# Fitting a minibinder to a ribonuclease P protein

How does a small helical protein grip a surface that mixes positive charges, polar groups and oily side chains? Charges favor opposite partners, buried polar groups need hydrogen bonds, and nonpolar patches call for a close fit. The site studied here, on the ribonuclease P protein component from Clostridia, poses all three problems. All structures and outcomes below are computed predictions, untested by experiment.

Target sequence: MRCNLLSDNNRIRKNTDFKRAYQYGNLFFSHYFVLHSLKRDDQKSTRLGIVPSRKIKKAVLRNRLKRRIREIFKQYSKHIKKSYDLVLNTRNDAINASFEDLKKDFEHLIKKSQLEIEPGSDDQVVGS

Starting binder, 84 residues: MTKEEIEKRLKELQEDLGITEDEIAVMSEVYIETAFFLSLDTGKEDEETKQKAARILARKFKISVKDAEKLAEVIEAEEELEAQ

In silico complex, binder last:
């Protein structure tokens, strides 16, 4: 039933929403990711769109990488500010990276992009 | 363009822009994916789409549009070569 804990409310699904993030989003990058970060003017949850590298030819491998990244996002999502559209492209040999290396790199990227919620305050989401 | 010419052009751009090999790789990745997503409305990466992607690249990396267009040209040549 709830086998995908990254619900439909936390996924970017429409091509126009990806396009907006590419056009207007702020750019940050790390060893395994490029992040396009776009603030929305609502109070809804942050959404994630994952774009595996075009160099990954097999659909099963692309889907496995997306699943690992969604799990990392799910584990870290309570530390991420609300009301963002995040588009992540994968880069380099992300398909062969360990889960822990991907997770550490993702967390670094969230901090670098100033998307991390300040520790110990639930109301700090508003005070960004 | 040959592989060697592409590598030479990318090296020249790195030196001109004062950026690392990793940074120019990220620029290439951003250009490719931006052009792809911009093309989804029309179904093709025409000249207008490529020019818009280059302008977005220039803005995001704070380089001139002309430098972004030079990089886009090399990226397109590299894409053609890797189409094997």
């Amino acid at each position: 039933m709830r086998c995908n804990l990254l619900s439909d409310n936390n996924r970017i699904r429409k091509n126009t929403d990806f396009k907006r993030a590419y056009q207007y989003g702020n750019l940050f990058f790390s060893h395994y990711f490029v992040l396009h970060s776009l603030k929305r003017d609502d109070q809804k949850s942050t959404r994630l769109g994952i774009v595996p590298s075009r160099k990954i030819k097999k659909a099963v491998l692309r889907n496995r990488l997306k699943r690992r990244i969604r799990e990392i996002f799910k584990q870290y999502s309570k530390h991420i500010k609300k009301s963002y559209d995040l588009v992540l492209n994968t880069r380099n040999d992300a398909i062969n990276a360990s889960f822990e290396d991907l997770k550490k790199d993702f967390e670094h990227l969230i901090k670098k992009s100033q998307l991390e919620i300040e520790p110990g305050s639930d109301d700090q989401v508003v005070g960004s | 363009m040959t592989k060697e010419e592409i590598e030479k052009r990318l090296k020249e751009l790195q030196e001109d822009l004062g950026i690392t090999e990793d940074e120019i790789a990220v620029m290439s990745e951003v250009y490719i994916e931006t052009a792809f997503f911009l093309s989804l409305d029309t179904g093709k990466e025409d000249e207008e789409t490529k020019q818009k992607a280059a302008r977005i690249l220039a803005r995001k990396f704070k380089i001139s549009v002309k430098d972004a267009e030079k990089l886009a040209e090399v990226i397109e040549a590299e894409e053609e070569l890797e189409a094997q």

Each trial makes one or more swaps in the binder and is compared with the reference, the best design so far.

## A loop away from the interface

Trial 1. Does E45H matter, when this loop glutamate has no lasting contact with the target?

Prediction: The variant scores above the start and becomes the reference. H45 finds no steady partner either, but binder E79 gains a salt bridge to target R54, so the benefit is probably indirect.

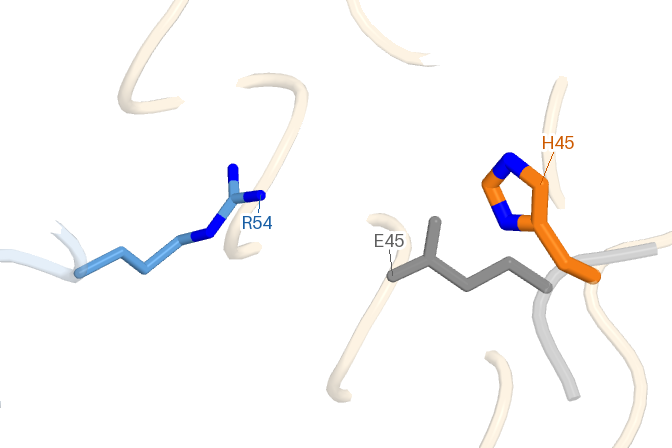
E45H near target R54, with the old side chain gray, the new one orange and target residues blue. Each close-up shows one of several predicted models, with close polar atoms joined by dashes; the text counts only contacts that most of the models share.

## Facing the target's strands

Trial 2. Binder F61 in helix 3 rests on target L27, and E79 in helix 4 pairs with target R54. What does F61R+E79P do?

Prediction: Predicted affinity decreases sharply, and both swaps are dropped. The binder can no longer be placed reliably. A charge against leucine or a proline within a helix could each be responsible.

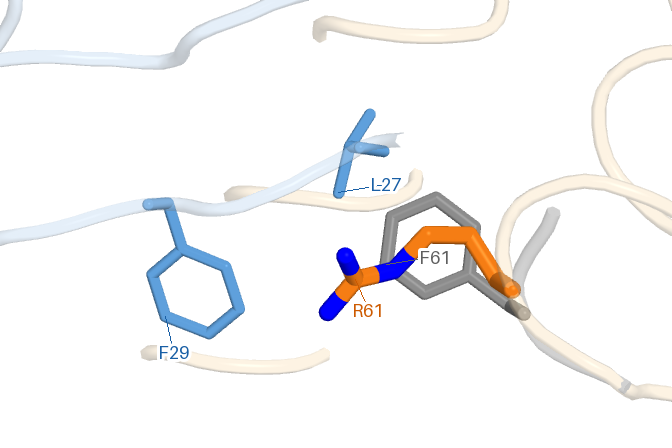
F61R with target L27 and F29, the variant overlaid on the earlier design's pose.

Trial 3. In helix 2, binder V30 touches target L27 and H36, sharing that leucine with binder F61. How does V30W+F61W fare?

Prediction: It is far inferior by the score and is discarded. No dependable binding arrangement emerges. One or both tryptophans may be too large for the space around target L27.

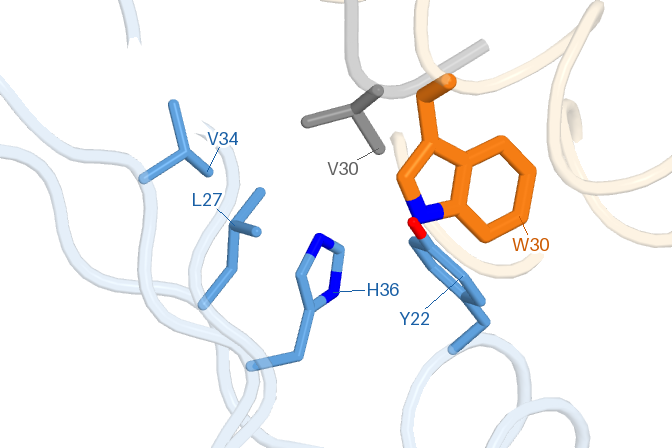
V30W with target Y22, L27, V34 and H36.

Trial 4. What happens when D22W replaces the helix 2 aspartate that forms a salt bridge with target R91?

Prediction: The design scores far below the reference, so D22 stays. W22 lies against target F29, S30, H31 and R91, and binder E33 reaches target V51, but the salt bridge is gone and binder V30 leaves target L27. The added packing apparently cannot repay those losses.

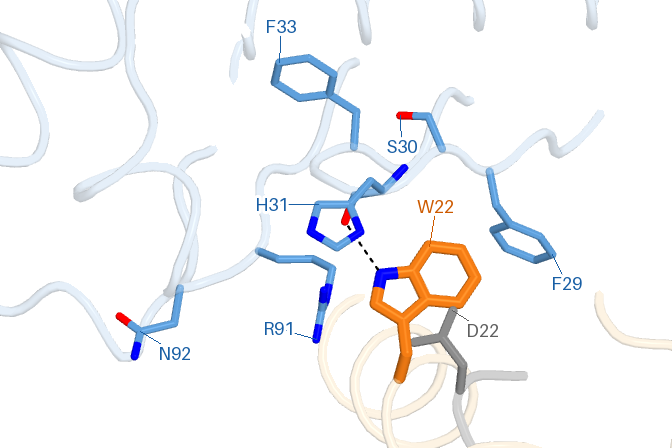
D22W with target F29, S30, H31, F33, R91 and N92.

Trial 5. Binder E33, midway along helix 2, leans on target Y22. What follows from E33S?

Prediction: Predicted affinity increases, and the swap is kept. S33 still touches target Y22 and adds a hydrogen bond to target N89. A small hydroxyl probably suits this spot better than a long acid, even though binder E29 loses its salt bridge to target R91 and binder K60 slips off target L27.

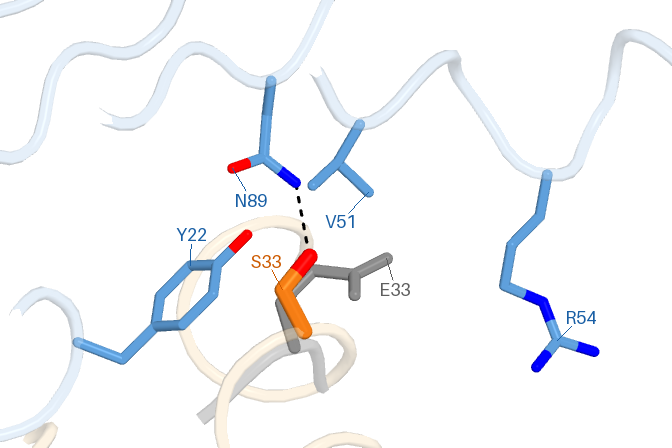
E33S with target Y22, V51, R54 and N89.

## Facing the target's helix

Trial 6. Farther along helix 2, binder L40 contacts target N15. How does L40W compare?

Prediction: It is inferior by the score, and leucine remains. W40 touches the same asparagine and gains no partner, so a large ring may be a poor match for this small polar neighbor.

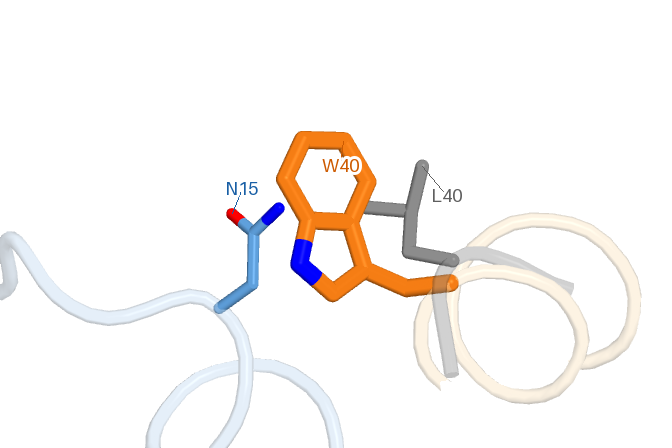
L40W with target N15.

Trial 7. Binder I19 sits in a loop with no stable target contact, while F37 in helix 2 nestles against target F18, Y22 and V51. What comes of I19L+F37Y?

Prediction: The pair scores above the reference and replaces it. Y37 keeps target F18 and Y22 and trades V51 for N15 and K19, while L19 stays off the interface. Binder K60 loses a hydrogen bond to the backbone of target A21. Reaching more of the target's helix may help, but neither swap is tested alone.

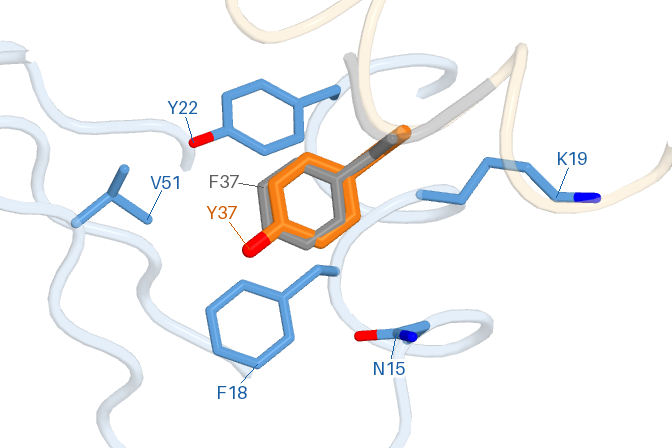
F37Y with target N15, F18, K19, Y22 and V51.

## The edge near target R54, and beyond

Trial 8. In helix 2, binder I32 lies against target R54. What does I32M change?

Prediction: Predicted affinity is about level, so I32 stays. Methionine meets the same arginine, probably supplying similar nonpolar contact.

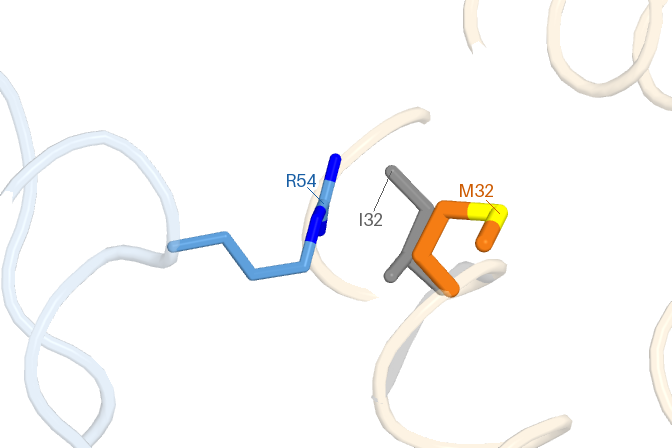
I32M with target R54.

Trial 9. Neither binder H45 in the loop nor T49 in helix 3 consistently touches the target. What is the effect of H45Y+T49I?

Prediction: The variant roughly ties with the reference and is not adopted. Neither new side chain engages the target, which likely explains the tie.

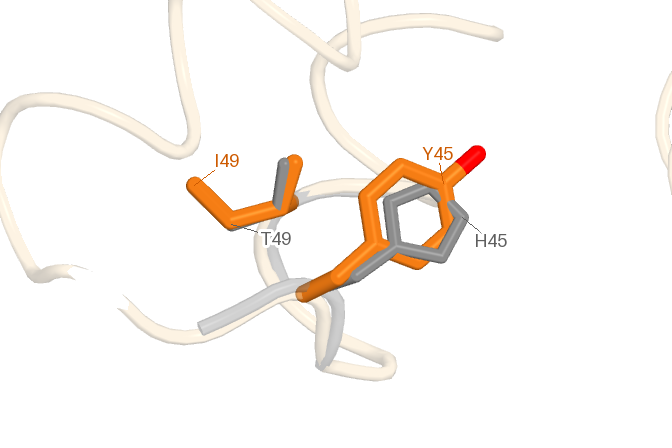
H45Y+T49I, with no target residue near enough to draw.

Trial 10. How about I32L+T49I, which alters the contact with target R54 along with that unengaged threonine?

Prediction: The score hardly moves, and the reference stands. L32 only grazes target R54, and I49 has no steady partner. Close packing here seems dispensable.

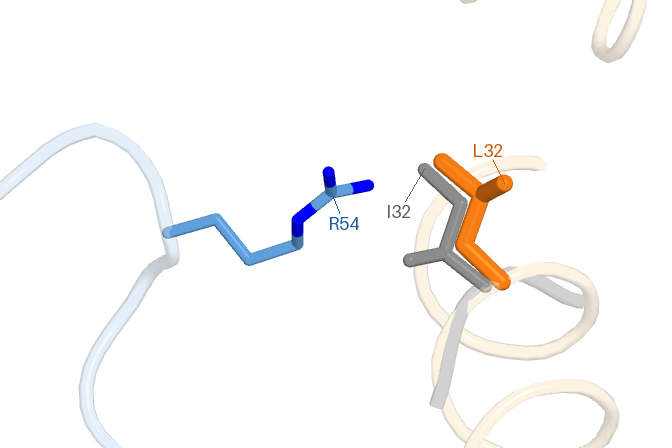
I32L with target R54.

Trial 11. Binder Q14 in helix 1 and R55 in helix 3 both lack persistent target contacts. Where does Q14A+R55K land?

Prediction: It scores about even, and neither swap is kept. Both positions remain unengaged. Binder I32 loses touch with target R54, again suggesting that this contact counts for little.

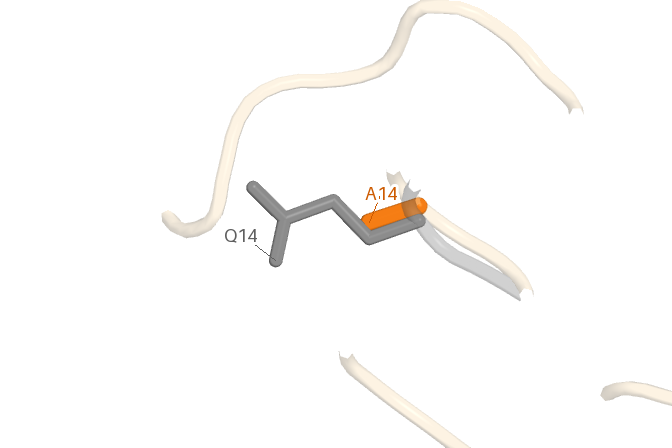
Q14A, with no target residue near enough to draw.

## Charged positions on and off the interface

Trial 12. Binder D41 in helix 2 lies against target K19 and forms a salt bridge with it, while E82 in helix 4 just brushes target R54. What does D41Y+E82Y bring?

Prediction: Predicted affinity decreases greatly, and the pair is rejected. Y41 touches target K19 without pairing charges, and Y82 has no lasting contact. Binder V30 leaves target L27, while binder K60 settles against target H36. The lost salt bridge is a plausible cause, though the swaps are not separated.

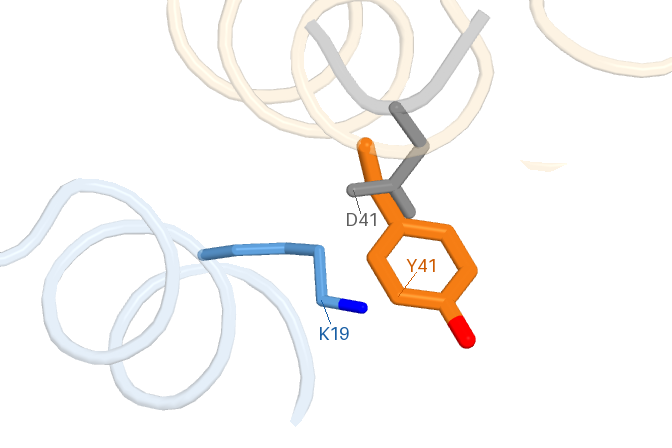
D41Y with target K19.

Trial 13. Does K3I make a difference, given that this helix 1 lysine has no regular target partner?

Prediction: The variant scores below the reference, so K3 stays. I3 is equally unengaged, and the contacts do not explain the result.

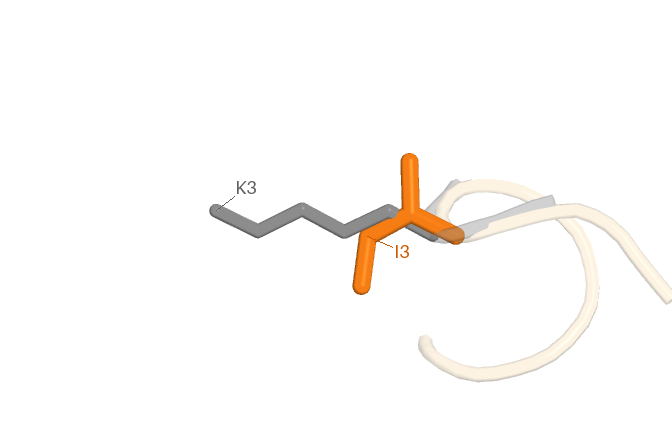
K3I, with no target residue near enough to draw.

## Around target Y22

Trial 14. Binder Y37 touches target N15, F18, K19 and Y22. From helix 3, binder K60 hydrogen bonds to target H36 and the backbone of target Y22 and G25. What results from Y37P+K60R?

Prediction: By the score it is far inferior, and it is set aside. The binder's placement becomes uncertain. Proline may distort helix 2, and arginine may not fit lysine's hydrogen bond geometry.

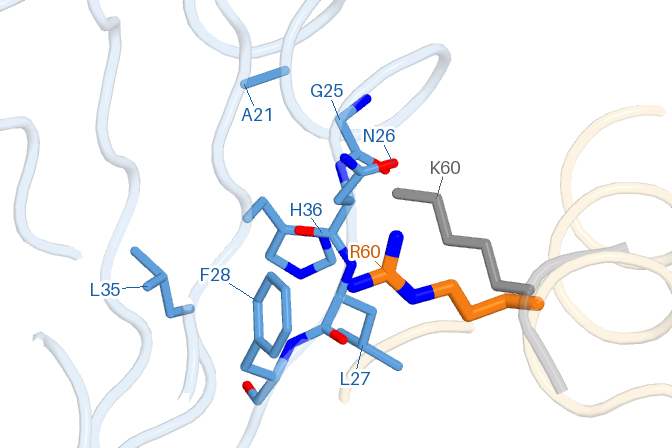
K60R with target residues including A21, G25, L27 and H36, the variant overlaid on the earlier design's pose.

Trial 15. What if Y37I+L40M replaces that same tyrosine and the leucine touching target N15?

Prediction: The design is superior by the score and becomes the reference. I37 contacts target F18, K19 and Y22, and M40 retains target N15. Binder E29 gains hydrogen bonds to target S53 and N89, while binder V26, V30 and L38 lose contact with target V34, H36 and K19, respectively. Helix 2 may be settling into a better position, though neither swap can be credited alone.

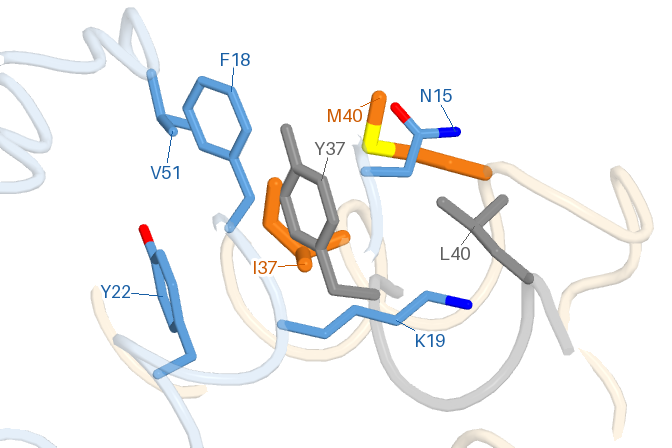
Y37I+L40M with target N15, F18, K19, Y22 and V51.

## Packing against target R54 and L27

Trial 16. With binder I32 resting on target R54, how does I32V perform?

Prediction: Predicted affinity is essentially unchanged, and isoleucine is retained. Valine keeps the contact, so this position appears tolerant of nonpolar side chains of modest size.

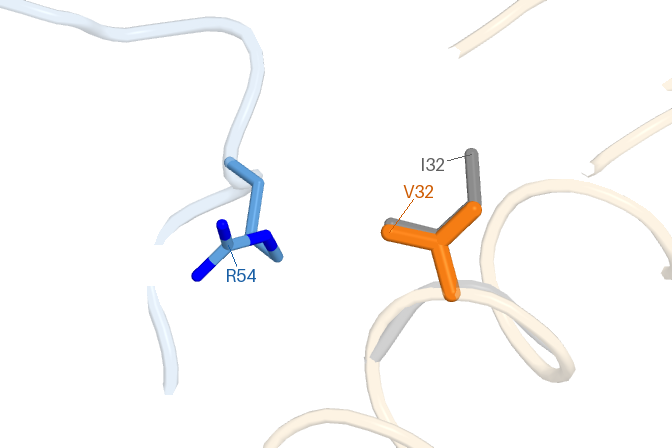
I32V with target R54.

Trial 17. F61Y adds a hydroxyl to the ring that meets target L27. What is the outcome?

Prediction: It scores far below the reference, and F61 stays. Y61 still touches target L27, but binder E29 loses its hydrogen bonds to target S53 and N89. The hydroxyl may be hard to accommodate, shifting the binder enough to disturb contacts elsewhere.

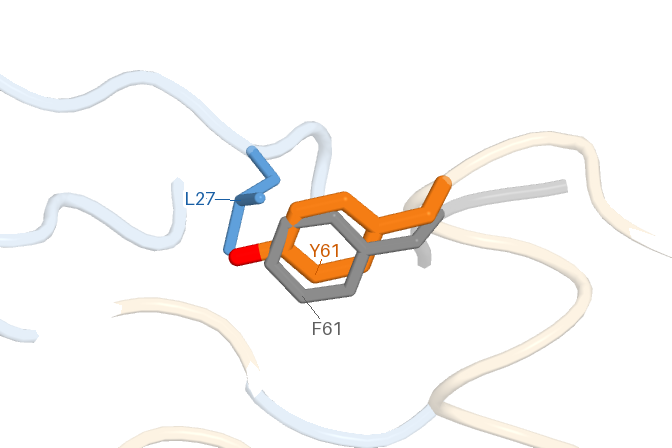
F61Y with target L27.

## The whole interface

The best design comes from trial 15. It carries I19L+E33S+F37I+L40M+E45H relative to the start, scores far above it, and has a confidently predicted interface.

Final sequence: MTKEEIEKRLKELQEDLGLTEDEIAVMSEVYISTAFILSMDTGKHDEETKQKAARILARKFKISVKDAEKLAEVIEAEEELEAQ

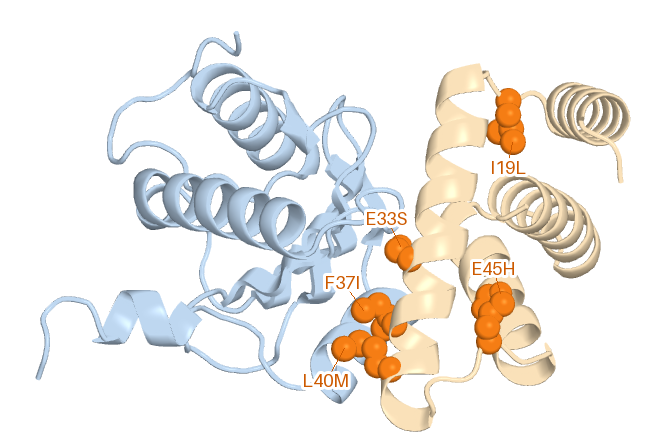
The final complex, with the target pale blue, the binder pale orange and side chains that differ from the start as orange spheres.

The predictions favor an interface carried by binder helix 2 and supported by helix 3. Helix 2 does best with acids at 22 and 41 for target R91 and K19, glutamate at 29 for target S53 and N89, and a small hydroxyl at 33 for target Y22 and N89. Valines at 26 and 30 cover the target's strands, while isoleucine at 37 together with methionine at 40 suits its helix. Helix 3 supplies lysine at 60 for hydrogen bonds to the target's backbone and phenylalanine at 61 for target L27. Binder position 32 accepts several nonpolar side chains.

The predictions disfavor tryptophan at 22 or 40, tyrosine at 61 and, for unclear reasons, isoleucine at 3. Paired swaps also warn, less specifically, against prolines in helices, replacing binder D41 or K60, and putting extra bulk or charge against target L27.